Student: Our target is phosphoribosylaminoimidazolesuccinocarboxamide synthase from Gammaproteobacteria, possibly just one domain of it: TEVLVKKLKTIPVECVVRNYAAGSLCRRLGVEEGKELTPPTFELFFKDDALGDPMVNESQAIALGWATAEQLAKMKELTYQVNDVLKALFEAGNMLLVDF

The starting design is a 93-residue minibinder: SPFAGRRRRRIRLEAFDKDRGEEHRADLTVMVPDDMSDEEVAEFLEENVEVALRALAALDRAVDDARFDELRVYLNDDGSVTLRGDFEPDDDQ

Structure prediction before any mutation:
Amino acid sequence: TEVLVKKLKTIPVECVVRNYAAGSLCRRLGVEEGKELTPPTFELFFKDDALGDPMVNESQAIALGWATAEQLAKMKELTYQVNDVLKALFEAGNMLLVDF
Amino acid sequence: SPFAGRRRRRIRLEAFDKDRGEEHRADLTVMVPDDMSDEEVAEFLEENVEVALRALAALDRAVDDARFDELRVYLNDDGSVTLRGDFEPDDDQ
Repeated sequence: TEVLVKKLKTIPVECVVRNYAAGSLCRRLGVEEGKELTPPTFELFFKDDALGDPMVNESQAIALGWATAEQLAKMKELTYQVNDVLKALFEAGNMLLVDF
Repeated sequence: SPFAGRRRRRIRLEAFDKDRGEEHRADLTVMVPDDMSDEEVAEFLEENVEVALRALAALDRAVDDARFDELRVYLNDDGSVTLRGDFEPDDDQ
């Protein structure tokens, strides 16, 4: 699993999990800010300043050779597990984890 | 709206892997209650910093059972909070 994470991290793809609608998601989809997302969304972005860090979907990342389907599935699983922990931590303090 | 009565804050997690010399980072967007000061937010995070940093370390696959030391919480001038810790893998005997 360390090899899989290392390969993904050397490709300039960023993962974002959202629990509540905010920022660019609201502008793209016309969703009201603050809408709770159930289940949380998992988004990928290609980190390239010249292109403006465009959003990419999972099939694009696989087809372009940036990650394997197995690598993305594992990353998504871990990210959702971390999100569950962090979301609960902040809720205990009466805070909302919007995204990370 | 669940955001009513709350303000947006950035919380940064920084975990340094002492064995590999690698830093792992995450930026969290959090809505905090308006009646909770930035200092009170930082105090809450001080009580929970290890949980948050362990989650980051697990995400980056640095270690399954990280041992953290030098846990630090900084309240930045812009109101954001940074949680920082240095860790190494737990050595079994």

How does it sit?

Tutor: Every structure and binding effect here is computed, not measured. The binder's second strand pairs with a target strand, with T29 and M31 making backbone hydrogen bonds to target L96, V98 and D99. Binder L28 rests against target F90, L97 and F100, while the binder's first helix follows the target helix from L78 to G93. Near the binder's N-terminus, F3 nestles among target Y20, E33, G34, L96 and V98, and R6 hydrogen-bonds to target N94.

Student: What happens if the binder has D to E at position 27 and A to K at position 55?

Tutor: That mutant ranks lower. Position 27 only grazes the target either way. In the helix, A55 packs against target L86, whereas lysine merely brushes target V85. A long, charged side chain probably suits this nonpolar patch poorly.

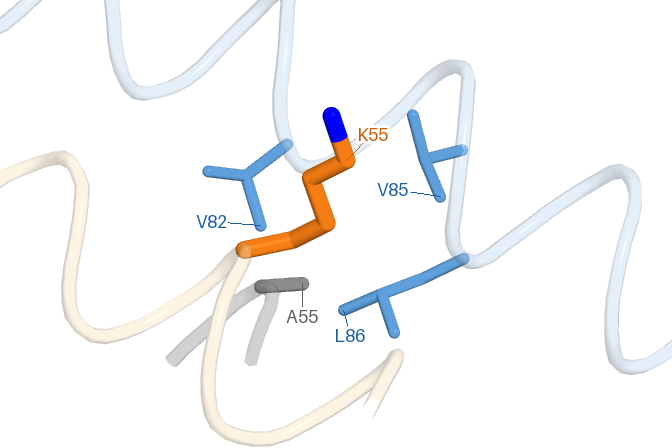
A to K at position 55 near target V82, V85 and L86, with the old side chain gray, the new orange and target residues blue. Here and below, any dashes link polar atoms that lie close in one sampled model; a bond that most other predictions lack is treated as absent in the text.

Student: And S to Y at position 1 with M to W at position 31?

Tutor: The pair is predicted to diminish binding. Tyrosine gains a hydrogen bond to target E33. Tryptophan keeps the strand pairing but stops packing against target L96, perhaps because a rigid ring adapts less readily than methionine.

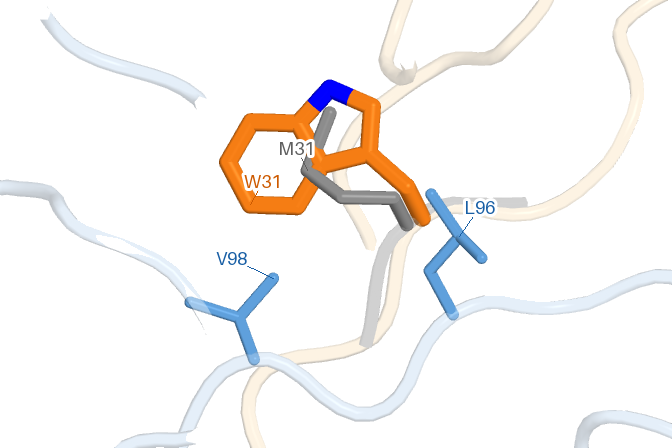
M to W at position 31, beside target L96 and V98.

Student: Take F to D at position 3, D to S at position 27, M to I at position 31 and L to I at position 59.

Tutor: The modelled interface deteriorates sharply. Aspartate loses everything the F3 ring touches, I31 stops packing on target L96, and I59 trades target L78 and T79 for F100. Losing the ring is a plausible cause, though it isn't isolated.

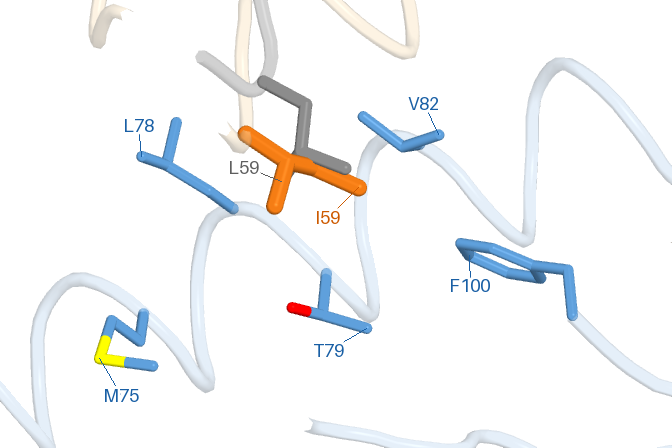
L to I at position 59, among target L78, T79, V82 and F100.

Student: What about R to A at position 6, H to K at position 24, A to V at position 55 and R to M at position 61?

Tutor: It ranks about level, so the starting design stays. Hydrogen bonds to target N94 and K9 disappear, while V55 spreads across target V82, V85 and L86, and M61 reaches target K74 and L78. The added packing may offset the polar losses.

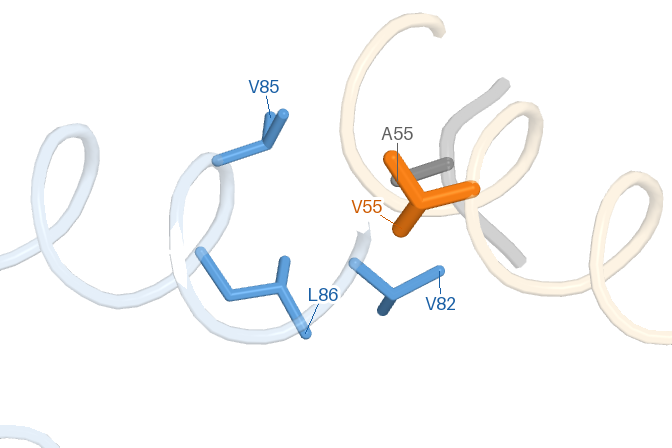
A to V at position 55, facing target V82, V85 and L86.

Student: Suppose we combine R to V at position 6, L to Q at position 28, P to N at position 33 and F to P at position 44.

Tutor: This ranks far lower, with no reliable placement on the target. Glutamine puts a polar group at a greasy site, and proline tends to break helices, but these are only suspicions.

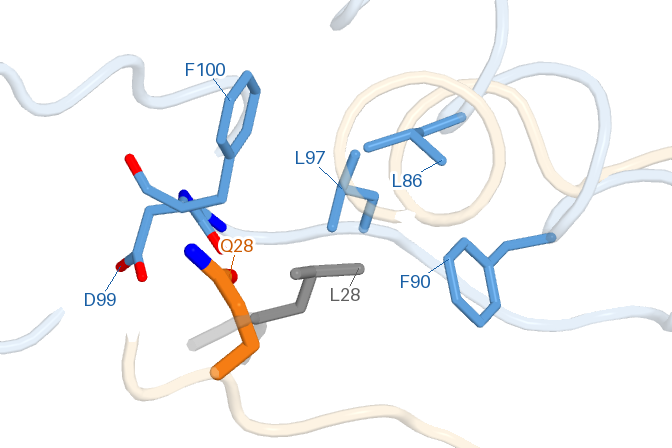
L to Q at position 28, overlaid on the earlier pose near target F90, L97 and F100.

Student: How about P to Q at position 2, I to L at position 11, N to M at position 48 and D to M at position 60?

Tutor: That underperforms in silico. Q2 keeps target Y20 but loses G34, and binder R6 loses its bond to the backbone of target N94. L11 and M48 keep their partners. Proline's stiffness may help hold the N-terminal loop in place.

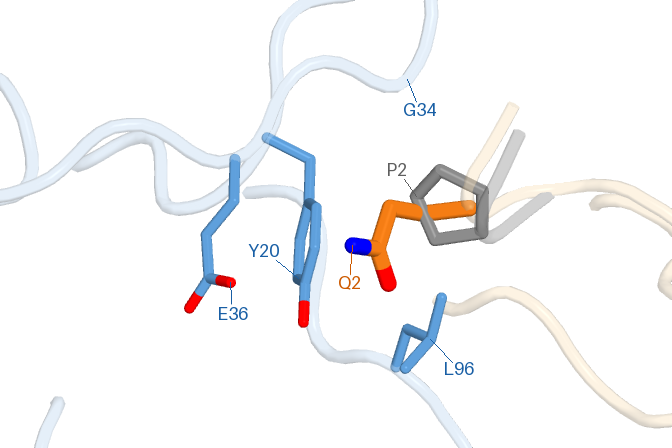
P to Q at position 2, near target Y20 and G34.

Student: And L to I at position 28, T to M at position 29, M to L at position 31 and L to I at position 59?

Tutor: Together they are predicted to destabilize the complex. I28 loses target L97, and M29 lacks the hydroxyl that bonds to target D99. Binder F3 also slips off target L96 and V98. A new salt bridge from binder R8 to target E33 apparently cannot compensate.

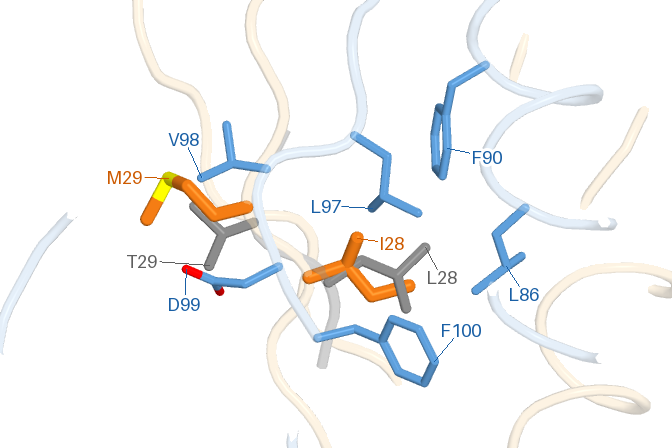
L to I at position 28 and T to M at position 29, by target F90, L97 and D99.

Student: What do V to R at position 51 and A to L at position 58 do?

Tutor: They are predicted to boost binding, making this the best design so far, and both carry forward. Alanine at 58 has no lasting contact, but leucine reaches target L78 and V82. R51 packs on target L89, as valine does. The extra hydrophobic packing is the likelier explanation, though the swaps come together.

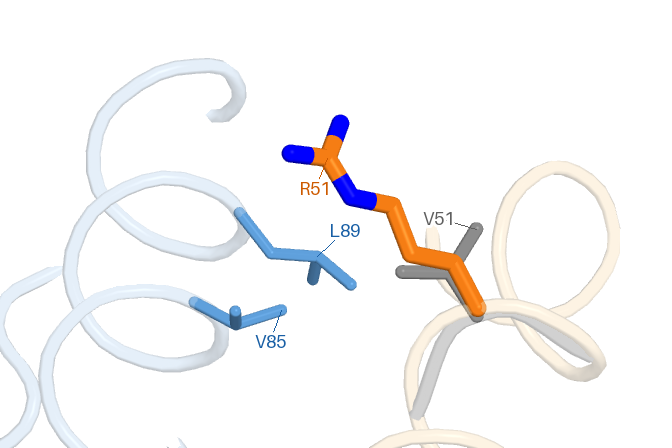
V to R at position 51, beside target V85 and L89.

Student: From there, try L to V at position 13, A to W at position 52, L to K at position 58 and L to F at position 59.

Tutor: The modelled interface deteriorates. W52 gains packing on target L86, L89 and F90, but K58 only skims the target helix, and F59 exchanges target L78 and V82 for C15. Uncovering that nonpolar pair may outweigh the gain.

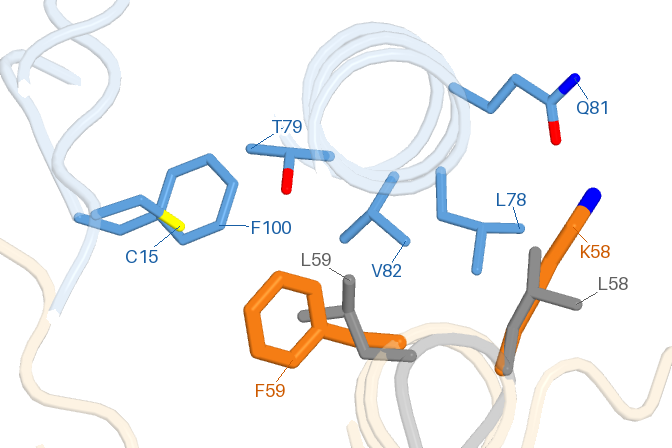
L to F at position 59 and L to K at position 58, near target C15, L78 and V82.

Student: What of R to Q at position 20, E to Y at position 22, N to A at position 48 and R to F at position 51?

Tutor: The mutant ranks lower. Y22 hydrogen-bonds to target K6 and A48 retains target L89, but F51 loses L89, and binder L58 leaves target V82. A greasier side chain doesn't guarantee packing.

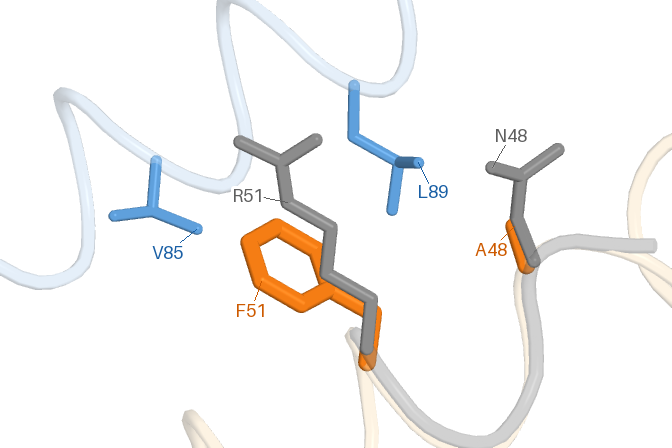
R to F at position 51 and N to A at position 48, by target V85 and L89.

Student: And S to N at position 1 with M to P at position 31?

Tutor: It underperforms in silico. N1 just brushes target G34, and P31 keeps methionine's partners. Farther away, binder F44, L45 and L58 lose target A92, F90 and L78 respectively, although F44 picks up F90. Proline may subtly alter the seating, but the local contacts don't explain the result.

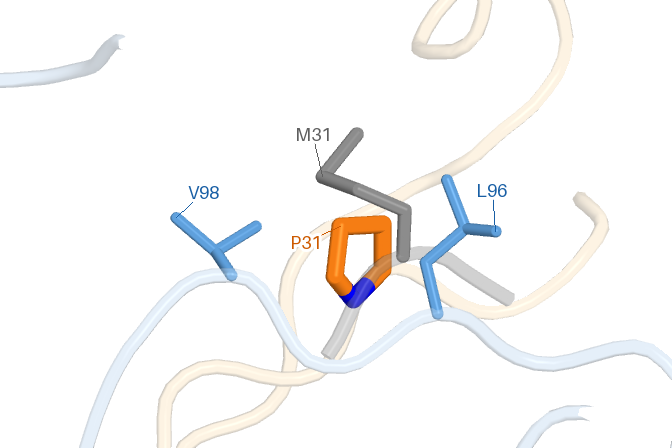
M to P at position 31, next to target L96 and V98.

Student: Consider L to N at position 28 and F to L at position 44.

Tutor: These are predicted to destabilize the complex severely. N28 keeps the same neighbors, but burying an amide among hydrophobic groups is probably costly. L44 retains only target G93, giving up the ring's reach to L89, A92 and M95.

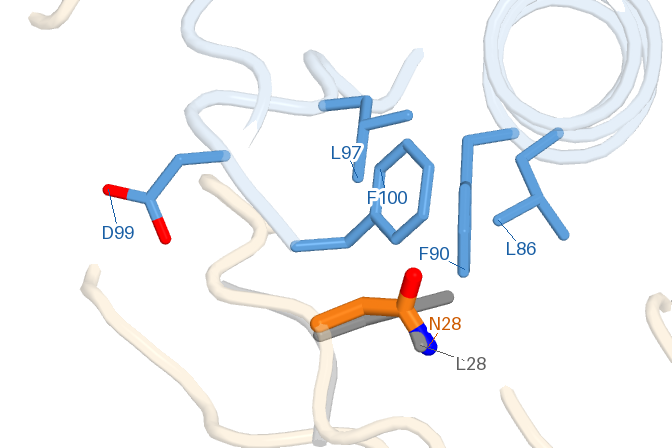
L to N at position 28, among target F90, L97 and F100.

Student: What about L to V at position 13 and R to L at position 20?

Tutor: That ranks lower. Neither position holds the target steadily, before or after. Binder L58 loses target V82, but the contacts don't reveal why.

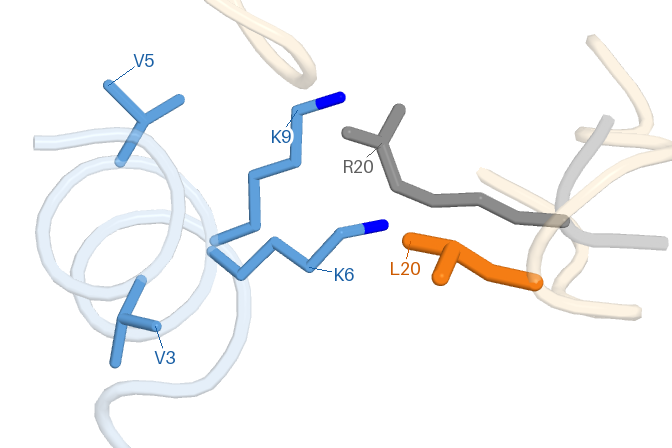
R to L at position 20, with target V3, V5, K6 and K9.

Student: Take I to L at position 11, L to F at position 28, M to E at position 31 and A to G at position 52.

Tutor: The combination is predicted to diminish binding greatly. F28 trades target F90 for L86, and E31 loses target V98. Binder R51, A55 and L58 all shed packing, so perhaps the larger ring displaces their helix, or glycine loosens it.

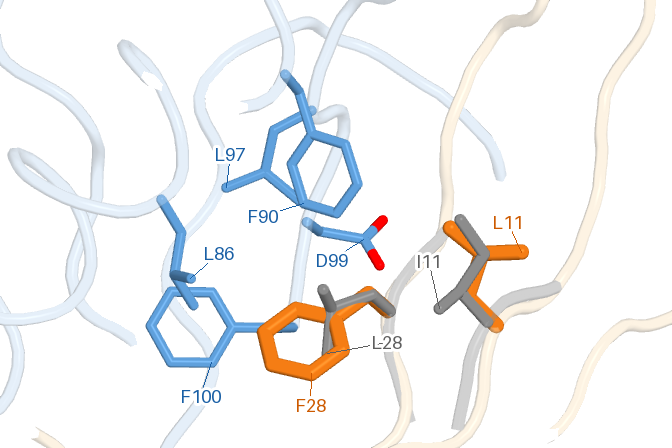
L to F at position 28 and I to L at position 11, around target L86, F90 and F100.

Student: How do S to N at position 1, D to G at position 27, T to N at position 29 and D to A at position 60 fare?

Tutor: This mutant outperforms in silico and becomes the best design so far, with all four swaps kept. N1 hydrogen-bonds to the backbone of target E33, and N29 preserves both the strand pairing and the extra bond to target D99. Binder A62 now meets target L78, and L28 moves from target L97 to L86. Removing binder D27 might also ease repulsion from target D99, but no single swap can claim the credit.

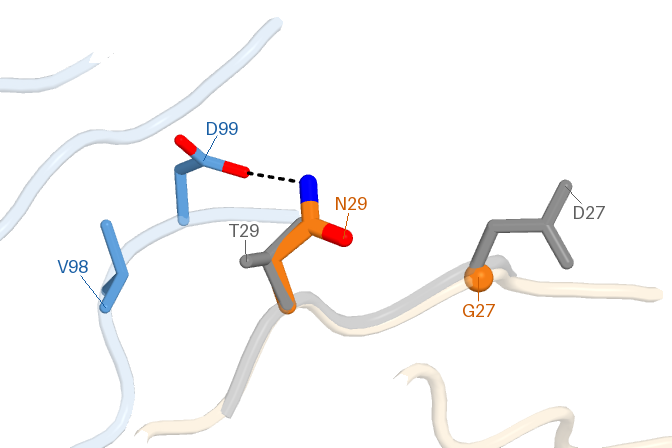
T to N at position 29 and D to G at position 27, opposite target V98 and D99.

Student: On that design, what about E to Q at position 22, N to T at position 29, M to P at position 31 and L to A at position 58?

Tutor: The modelled interface deteriorates badly. The binder sits differently, positions 29 and 31 lose their strand pairing, and A58 only grazes target L78. Both T29 and P31 pair with the target in earlier designs, so the combination is probably responsible.

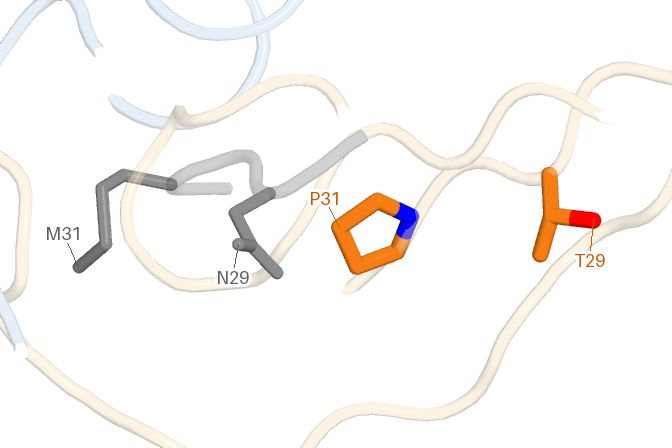
N to T at position 29 and M to P at position 31, with the old binder overlaid on the new pose.

Student: And F to Y at position 3, R to E at position 6, I to M at position 11 and R to D at position 51?

Tutor: It ranks much lower, and no trustworthy pose emerges. Two arginines that touch the target become shorter and acidic, and the ring at 3 gains a hydroxyl in a close-packed spot. Any of these could contribute.

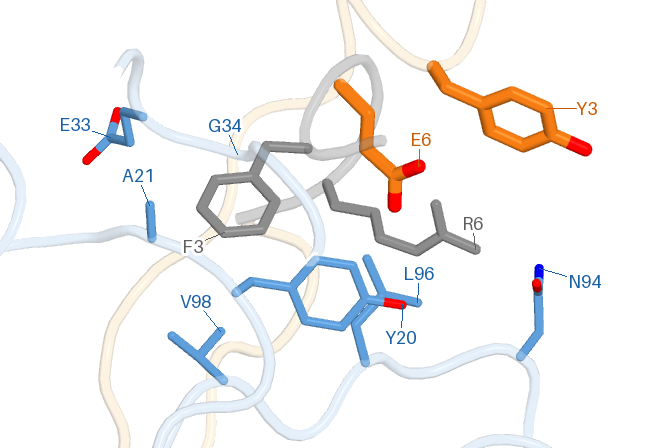
F to Y at position 3 and R to E at position 6, overlaid on the earlier pose near target Y20, E33 and N94.

Student: Try P to H at position 2, A to Y at position 52, A to F at position 55 and A to D at position 60.

Tutor: That underperforms heavily in silico. The pose shifts and H2 loses target Y20 and G34. Y52 meets target L86 and L89, and F55 meets target V82, but binder R6 and I11 shed contacts. Two rings replacing alanines may wedge the helices apart.

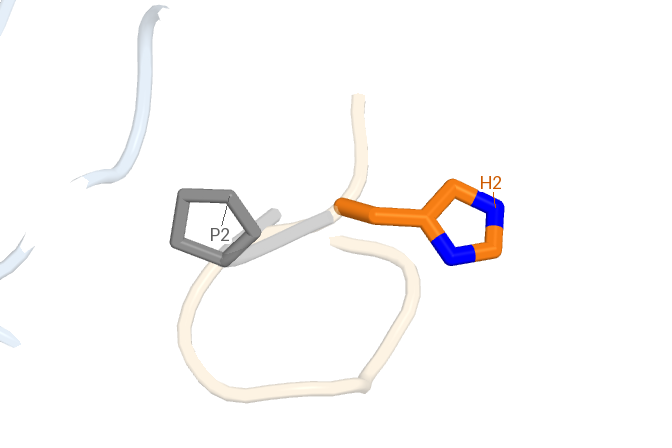
P to H at position 2, with the old binder superimposed on the new pose.

Student: What happens with H to D at position 24 and V to L at position 63?

Tutor: They are predicted to destabilize the complex strongly, leaving its arrangement uncertain. Neither position has a steady target partner in the best design so far, so the contacts offer no explanation.

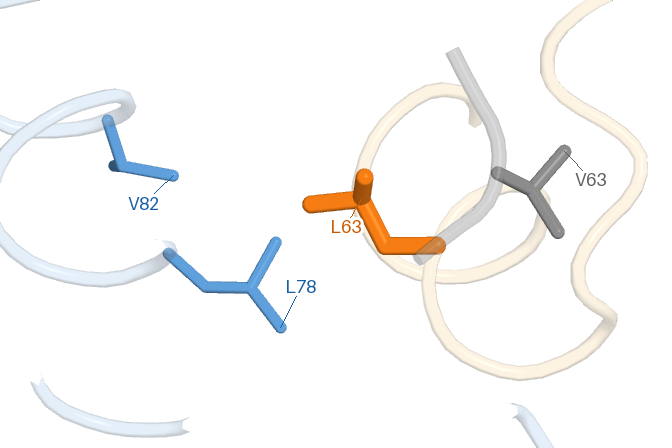
V to L at position 63, overlaid on the earlier pose near target L78 and V82.

Student: Which design is best overall?

Tutor: The one carrying S to N at position 1, D to G at position 27, T to N at position 29, V to R at position 51, A to L at position 58 and D to A at position 60. It ranks far higher than the start, with a confidently predicted interface: NPFAGRRRRRIRLEAFDKDRGEEHRAGLNVMVPDDMSDEEVAEFLEENVERALRALALLARAVDDARFDELRVYLNDDGSVTLRGDFEPDDDQ

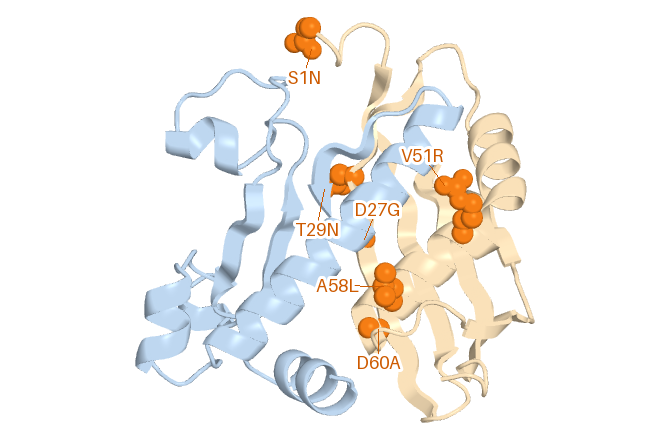
The final complex, with the target pale blue, the binder pale orange and side chains that differ from the start as orange spheres.

Student: So what does this target want from a binder?

Tutor: The predictions favor a strand paired with target L96, V98 and D99, carrying leucine at 28, a small hydrogen-bonding side chain at 29 and flexible methionine at 31. Along the target helix, they favor binder F44, small residues at 52 and 55, an R51 that reaches target L89, and leucines at 58 and 59 around target L78, T79 and V82. At the binder's N-terminus, they favor P2 and F3 against target Y20, with R6 bonding to target N94, though its loss appears tolerable alongside added packing.

They disfavor polar or aromatic replacements at 28, proline at 31 or 44, lysine at 55 or 58, and rings at both 52 and 55. Since every mutant combines swaps, these position-by-position preferences remain inferences.